# An antibody Fv against a Gemmata obscuriglobus SMI1/KNR4 family protein

The target, an SMI1/KNR4 family protein or possibly one domain of it: MAVQVSCPFGHRRAQGVQSLEEVETWLGRPLPEPYRSFLAGTAVSFLAANGRTLVYGRTAVMERNDTHESRAYCPGHLMIGDNSGGVALVLSLADGQVHSVGMGAMTPDCFEPVAQSFAAWQAAGFLCAE

The starting Fv: VH: EVQLQESGAELMKPGASVKISCKATGYTSTDIFLEWIKQRPGHSLEWIGEIHLGLSRGYYNEKVKGKVTFTADASSNTAYMQLSSLTSEDSAVYYCARLDLSNDYWGQGTTLTVSS VL: DIELTQSPATLSVTPGDSVSLSCRASQSIGNRLHWYQQKSHESPRLLIKYASQSLSGIPSRFSGSGSGTDFTLSINSVETEDFGVYFCQQGFRFLPTFGGGTKLDIK

Predicted complex (target, then binder):
Amino acid sequence: MAVQVSCPFGHRRAQGVQSLEEVETWLGRPLPEPYRSFLAGTAVSFLAANGRTLVYGRTAVMERNDTHESRAYCPGHLMIGDNSGGVALVLSLADGQVHSVGMGAMTPDCFEPVAQSFAAWQAAGFLCAE
Amino acid sequence: EVQLQESGAELMKPGASVKISCKATGYTSTDIFLEWIKQRPGHSLEWIGEIHLGLSRGYYNEKVKGKVTFTADASSNTAYMQLSSLTSEDSAVYYCARLDLSNDYWGQGTTLTVSS
Amino acid sequence: DIELTQSPATLSVTPGDSVSLSCRASQSIGNRLHWYQQKSHESPRLLIKYASQSLSGIPSRFSGSGSGTDFTLSINSVETEDFGVYFCQQGFRFLPTFGGGTKLDIK
């Protein structure tokens, strides 16, 4: 009988849809509410109605944070969107505040407040810096 | 496995426009970013910008603004870069790429020659 | 933009020689310096990330060192397949920038 090799990679996905569980495993902790529920319903990135803010879905949030090393530069924060012009939107995992920061100078010292919570940011139409 | 396939070499006259393509295979989503890199002989590699395939949304190096336009066709997972008002300084190899520190991916390069 | 200066521009060696390639950043970038190899008629490929971390499958004769502003790629006992151009790239600030390259040539 041939030995059945179980999939050793653990990263095969049907149809390329990333699960919420995969995002939380990648993050190493549960996502805070209400962002977790938002991301549960958001598989792919979309452009906000303001025409400026790209809001990340489950696939892009992992890739964008890894590409920009935002978790290393801004510990305790997660890139959740950008303006396609060098400005990122970051979520505080501890208190849920949303800030903007220039991608060329990503550090908490350069954060500018955008919203007091993810829910407020969403209700305001996902505002971004220019 | 991810593969990036670029369009063939181009010979163009000054002042013309050209459109280079990059077809991505091995991805199961269009929620991905592909990057464009310029390489002139005797010059550094230059990051031109990137495009989000699904939304056809381009992110540009400010130094190439007005020269370069990115578009994409999500149904075919193909990114496009158009260069306008060509000059001899546009003669280069153009790569589409995915600069991932775990495993980078590069197209084979498209040679553009602009001759007067 | 962060400027990366590579030296020498060309390094001519005989197979078996050991060499060091220099990359200097215009400001401190911590360990966010990555090395790429481009062989003749090929696309670049990543060799070393974060100054000193080799990617899987890269021969052990390649090693990277340095931090801050001064970085070195070392090749112990160069082999014929190693000839080509080597680029450093900074990952410290968005807009990735590359050094001008060092061409490793056969003597």
């Amino acid at each position: 009988m041939a030995v059945q090799v179980s999939c050793p990679f653990g990263h095969r996905r049907a149809q390329g849809v990333q699960s919420l569980e995969e995002v939380e495993t990648w993050l190493g902790r549960p996502l805070p509410e209400p962002y977790r529920s938002f991301l549960a319903g958001t598989a792919v990135s979309f452009l906000a109605a303001n025409g400026r803010t790209l809001v990340y879905g489950r696939t892009a949030v992992m890739e964008r944070n890894d590409t920009h090393e935002s978790r290393a530069y801004c510990p305790g924060h997660l890139m959740i969107g950008d303006n396609s012009g060098g400005v990122a939107l970051v979520l505080s995992l501890a208190d849920g505040q949303v800030h903007s920061v220039g991608m060329g100078a990503m550090t908490p010292d350069c954060f500018e407040p955008v919203a007091q919570s993810f829910a407020a940011w969403q209700a305001a139409g996902f505002l971004c810096a220019e | 496995e991810v593969q990036l396939q670029e369009s063939g070499a181009e010979l163009m006259k000054p002042g013309a426009s050209v459109k280079i393509s990059c077809k991505a295979t091995g991805y199961t989503s269009t929620d991905i970013f592909l990057e464009w890199i310029k390489q002139r002989p005797g010059h550094s590699l230059e990051w031109i910008g990137e495009i989000h395939l699904g939304l056809s949304r381009g992110y540009y190096n400010e130094k190439v603004k007005g020269k370069v336009t990115f578009t994409a066709d999500a149904s075919s997972n193909t990114a496009y870069m158009q260069l306008s008002s060509l000059t001899s300084e546009d003669s280069a190899v153009y790569y589409c790429a995915r600069l991932d520190l775990s495993n980078d991916y590069w197209g084979q390069g498209t040679t553009l020659t602009v001759s007067s | 933009d962060i400027e990366l200066t590579q030296s020498p521009a060309t390094l001519s060696v005989t197979p078996g020689d050991s060499v060091s390639l220099s990359c200097r950043a215009s400001q401190s970038i911590g360990n966010r310096l990555h090395w790429y190899q481009q062989k003749s008629h090929e696309s670049p490929r990543l060799l070393i990330k974060y100054a000193s971390q080799s990617l899987s499958g890269i021969p052990s004769r390649f090693s990277g060192s340095g931090s801050g502003t001064d970085f070195t790629l070392s090749i112990n006992s160069v082999e014929t397949e190693d000839f080509g151009v080597y680029f450093c790239q900074q990952g410290f600030r968005f807009l990735p920038t590359f050094g001008g390259g060092t061409k490793l040539d056969i003597k």

HC and LC mark the binder's heavy and light chains, each numbered sequentially, and other residues belong to the target. All structures and outcomes are computed and lack experimental confirmation.

At the start, HC CDR1 and CDR2 cover target V44 to L47, L54 and the loop around S84, while HC E50 forms a salt bridge with the helical R64. The LC meets target H68, E69, Y73, M103 and G104. Each trial is compared with the baseline, the best design so far.

## The CDR3 loops

Trial 1, HC L101I, performs on a par with the baseline in silico. The leucine only grazes target E69, and the isoleucine finds no steady partner. The pose shifts, but there seems to be little at this position to lose.

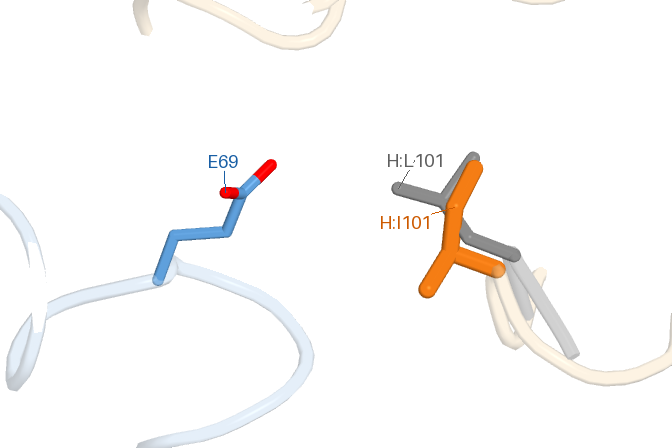
HC L101I near target E69, with the old side chain in gray, the new one in orange and target residues in blue. In every panel, a dashed line is a polar contact in that particular model; the description keeps to bonds found in a majority of the models.

Trial 2, HC D100L, outperforms the baseline in silico and is carried forward. The aspartate has no steady contact, whereas the leucine brushes target E63 and T67. Elsewhere, HC R57 gains contacts with target G51 and R52, and LC R93 with A105. Removing a negative charge near E63 may matter more than the leucine's light packing.

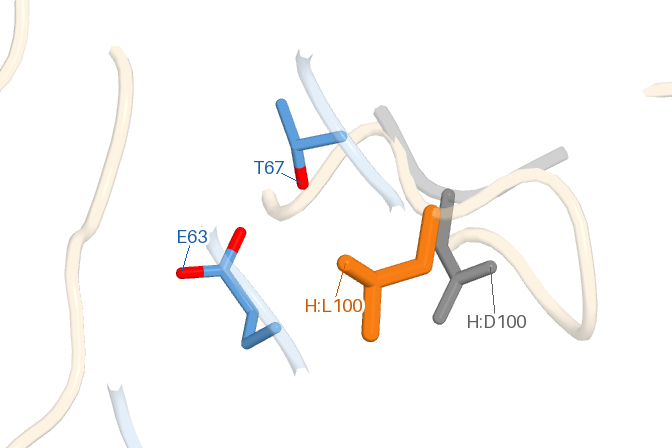
HC D100L with target E63 and T67.

Trial 3 combines HC L101R with LC F94Y, and the pair outperforms the baseline in silico, so both are kept. The arginine just reaches target T67, and the tyrosine lies against H68 and M103 as the phenylalanine did. HC Y59 gains a hydrogen bond to target D82 and LC R32 meets Y73, while HC F33 and HC R57 give up some contacts. Neither swap can take the credit alone.

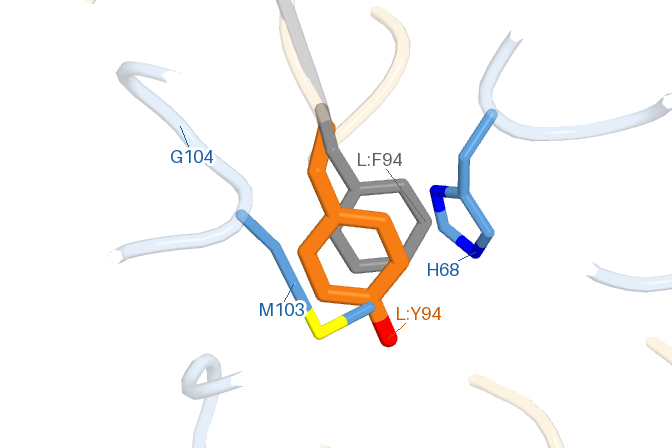
LC F94Y with target H68, M103 and G104.

## HC CDR1, HC CDR2 and neighbouring loops

In trial 4, HC S29Y underperforms in silico by a wide margin. The serine rests on target G16, while the tyrosine lies against T59 instead. A large ring may not suit this edge of the site, though the contacts do little to explain the size of the loss.

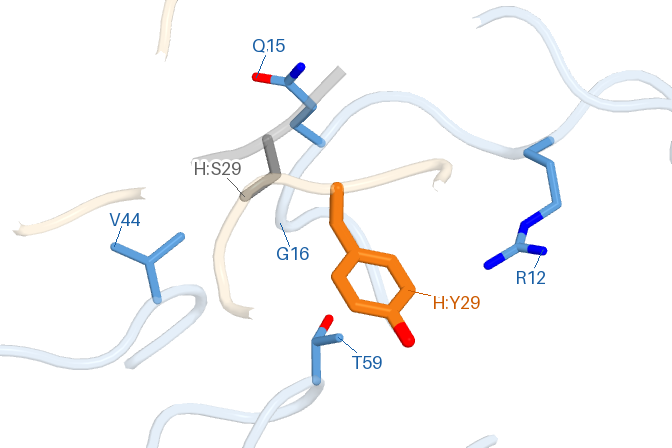
HC S29Y with target Q15, G16, V44 and T59.

Trial 5 pairs HC Y59K with HC L100Q and also underperforms heavily in silico. The tyrosine hydrogen-bonds to target D82 and covers S84. The lysine forms a salt bridge with D82 but brings its positive charge close to R64, and the glutamine only skims E63. HC H52 and HC L55 both leave target L54. Repulsion and lost packing could outweigh the new salt bridge, but the swaps are not separated.

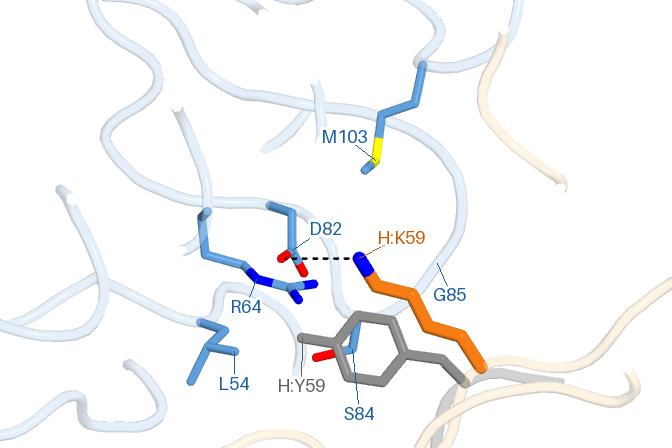
HC Y59K with target R64, D82, S84 and G85.

With HC L55Y and LC R93G, trial 6 underperforms the baseline in silico. The tyrosine keeps the leucine's contacts with target F46 and L54, trades S45 for L47, and hydrogen-bonds to the L47 backbone. The glycine loses the arginine's backbone hydrogen bond to G104 and its packing on G104 and A105. That loss is a plausible cause, although the tyrosine may contribute.

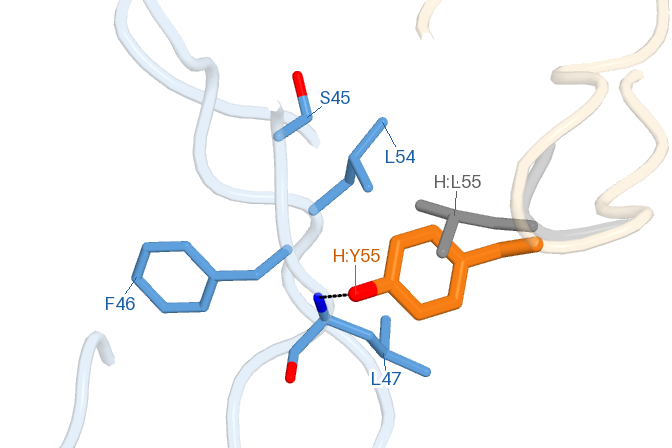
HC L55Y with target S45, F46, L47 and L54.

Trial 7, HC L100F with LC Y94F, comes out level in silico, and the baseline stays. The ring at HC 100 leaves target E63 and T67 and merely grazes F9, while LC 94 still sits against H68 and M103. HC Y59 loses D82 as HC F33 and HC R57 recover earlier contacts. Either ring appears acceptable at LC 94, unless the swaps offset each other.

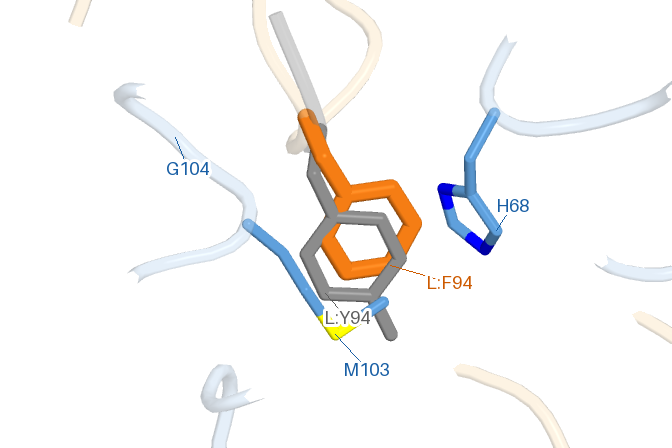
LC Y94F with target H68, M103 and G104.

HC S29G, in trial 8, underperforms in silico. The serine's contact with target G16 disappears, and the surrounding contacts rearrange much as in trial 7. Glycine may also loosen the loop. Together with the tyrosine result, this suggests that HC 29 needs a small side chain able to reach G16.

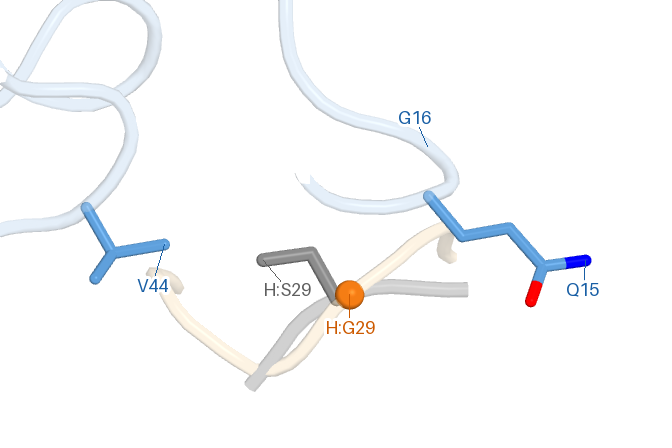
HC S29G with target Q15, G16 and V44.

Trial 9 makes the swap HC D31L, which greatly underperforms in silico. The aspartate packs against target V44 and S45 and hydrogen-bonds to both the side chain and backbone of S45. The variant cannot be placed reliably, so its contacts are unknown. A leucine side chain cannot hydrogen-bond, which suggests that the design has lost a polar anchor.

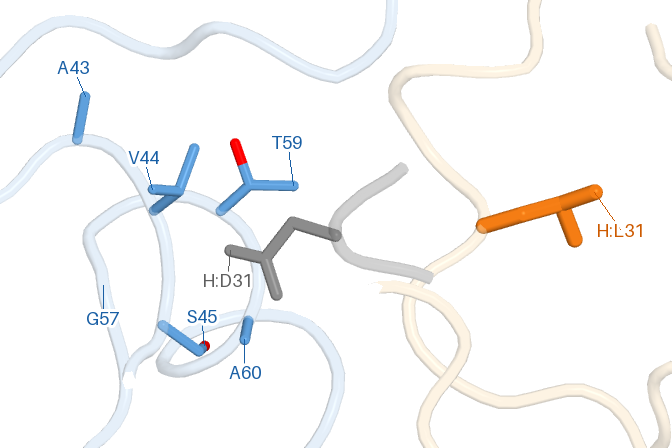
HC D31L, laid onto the baseline's pose, with target V44, S45, T59 and A60.

## The surface around target L54 and R64

In trial 10, HC F33W outperforms the baseline in silico and replaces it. The phenylalanine touches only target R64, while the tryptophan spans L54, Y56, A60 and R64. Its larger ring system probably fills a mostly nonpolar patch that the single ring leaves partly uncovered.

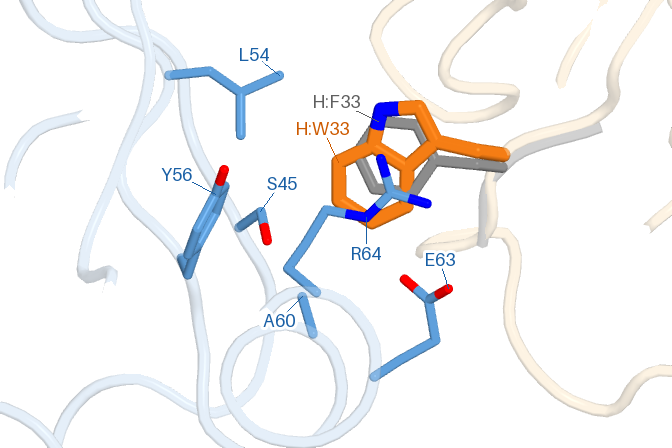
HC F33W with target L54, Y56, A60 and R64.

Trial 11, HC W33Q, underperforms sharply in silico. The glutamine makes only glancing contact with target L54, E63 and R64. The salt bridge from HC E50 to R64 is lost, and HC L55 and HC R57 leave L54. The tryptophan thus seems to support its neighbours' contacts as well as making its own.

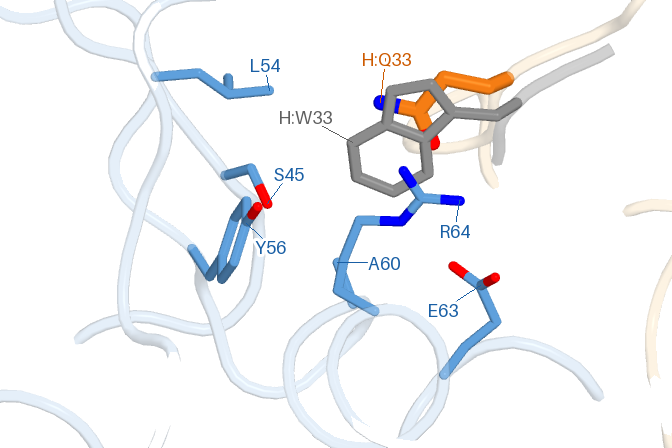
HC W33Q with target L54, Y56, A60, E63 and R64.

HC W33F and HC H52Y, together in trial 12, underperform in silico by a large margin. The phenylalanine again reaches only target R64. The tyrosine adds S45 to the histidine's L54 contact, but HC L55 and HC R57 lose L54. Undoing trial 10 likely explains part of the drop, and the bulkier HC 52 may add to it.

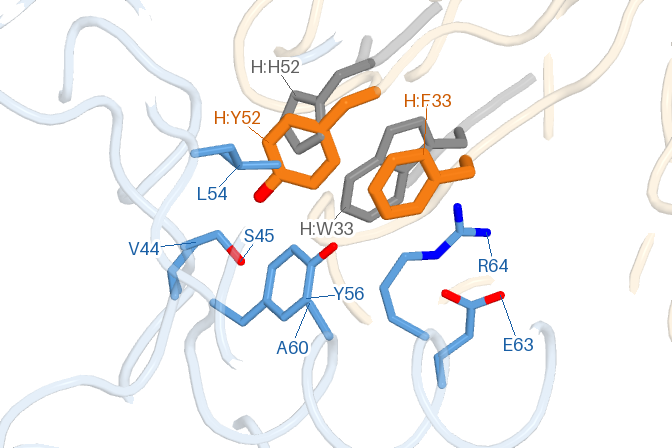
HC W33F and HC H52Y with target S45, L54, Y56, A60 and R64.

## HC CDR2 and the LC contacts

Trial 13, HC G58P, roughly matches the baseline in silico and is not kept. Both residues only skim target S84. HC Y59 moves from D82 to G85 and G86, and HC R57 gains a backbone hydrogen bond to N83. The bond to D82 therefore looks replaceable.

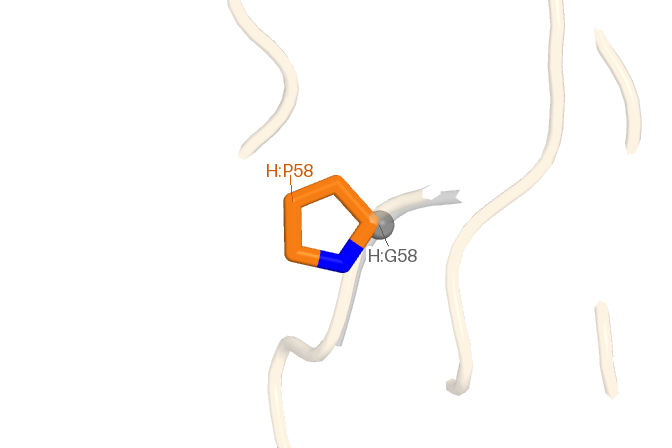
HC G58P, with no target residue close enough to be drawn.

Trial 14 joins HC W33V to LC R32Y and severely underperforms in silico. No dependable pose emerges. Valine is probably too short to cover the tryptophan's patch, and tyrosine cannot reproduce the arginine's salt bridge with target E69. Either change could be responsible.

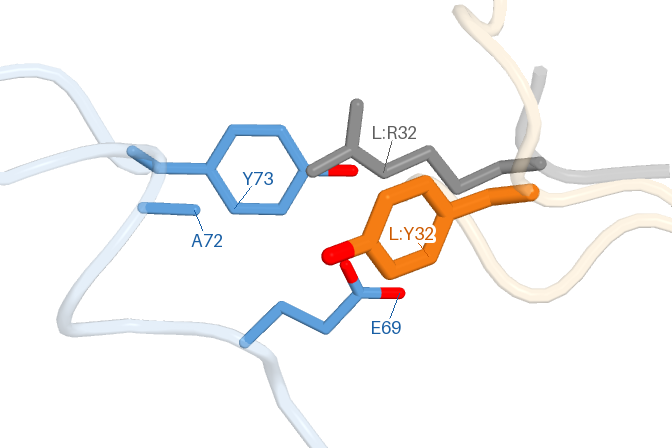
LC R32Y, laid onto the baseline's pose, with target E69, A72 and Y73.

In trial 15, HC L55F with LC Y94F underperforms the baseline in silico. The ring at HC 55 adds target L47 to the leucine's S45, F46 and L54 contacts, and LC 94 keeps its partners. However, HC R57 loses L54 and HC Y59 loses D82. Because LC Y94F also features in the level trial 7, suspicion falls on the bulk at HC 55, without proof.

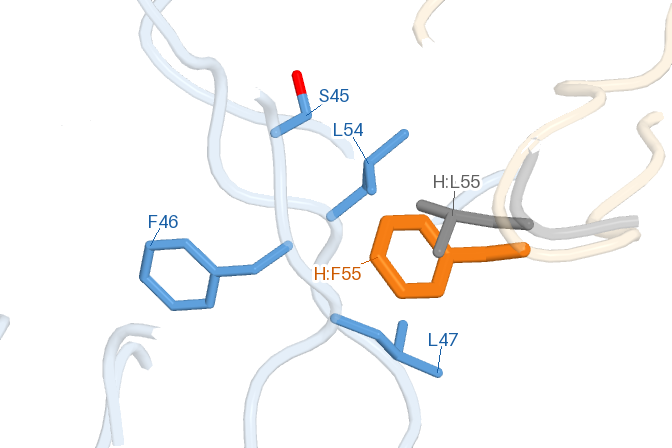
HC L55F with target S45, F46, L47 and L54.

The swaps of trial 16, LC R32G and LC G91H, underperform heavily in silico. Removing the arginine gives up the salt bridge with target E69 and packing on E69 and Y73. The histidine merely brushes T67, and LC R93 loses its hydrogen bond to G104. The result fits an important role for LC R32, although the histidine may also disturb its own loop.

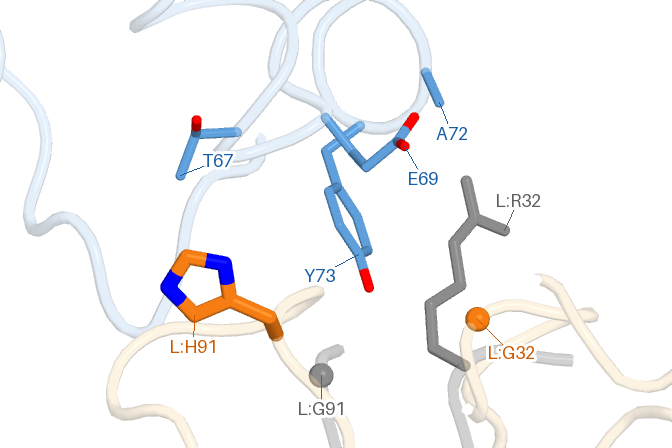
LC R32G and LC G91H with target T67, E69, A72 and Y73.

Trial 17, HC L55T with HC G58K, substantially underperforms in silico. The threonine keeps target F46 and L54 but loses S45, the lysine only grazes S84, and HC Y59 leaves D82. A smaller, more polar residue may cover F46 and L54 less well, but the lysine's share is unknown.

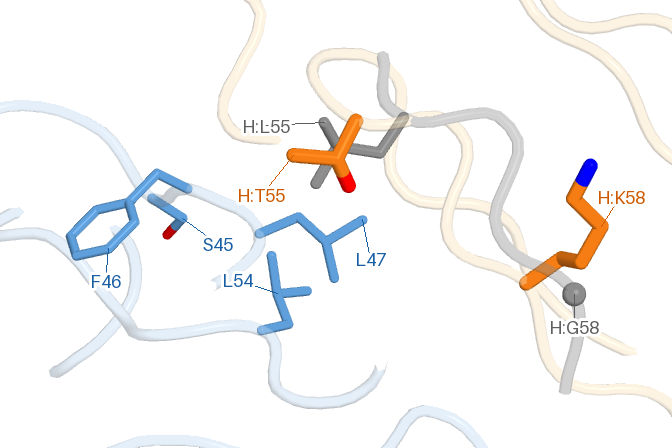
HC L55T and HC G58K with target S45, F46, L47 and L54.

## What the target asks of a binder

The best design comes from trial 10 and carries HC F33W, HC D100L, HC L101R and LC F94Y. It far outperforms the start in silico, and its interface is predicted with confidence.

Its sequence: VH: EVQLQESGAELMKPGASVKISCKATGYTSTDIWLEWIKQRPGHSLEWIGEIHLGLSRGYYNEKVKGKVTFTADASSNTAYMQLSSLTSEDSAVYYCARLLRSNDYWGQGTTLTVSS VL: DIELTQSPATLSVTPGDSVSLSCRASQSIGNRLHWYQQKSHESPRLLIKYASQSLSGIPSRFSGSGSGTDFTLSINSVETEDFGVYFCQQGFRYLPTFGGGTKLDIK

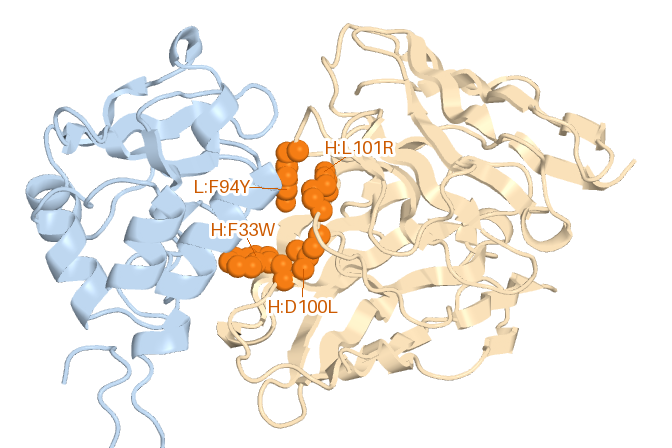
The final complex, with the target in pale blue, the binder in pale orange and the side chains that differ from the start as orange spheres.

The predictions favor tryptophan at HC 33, covering target L54, Y56, A60 and R64, with HC E50 pairing with R64. Beside it, they favor the hydrogen-bonding HC D31 at target S45, a small serine at HC 29, and leucine over aspartate at HC 100, near E63.

The remaining preferences are less certain, since they rest on paired swaps or modelled contacts. HC H52 and the medium-sized, nonpolar HC L55 suit target L54, while HC R57 and HC Y59 hold the loop around S84. LC R32 supplies a positive charge for E69, which LC Y50 also hydrogen-bonds. LC F92 meets Y73, LC R93 bonds to the G104 backbone, and an aromatic ring at LC 94 covers H68 and M103.

The predictions argue against shrinking HC 33, making HC 31 nonpolar, or placing tyrosine or glycine at HC 29. More tentatively, they discourage rings or threonine at HC 55, a positive charge at HC 59 near target R64, and removal of either LC R32 or LC R93.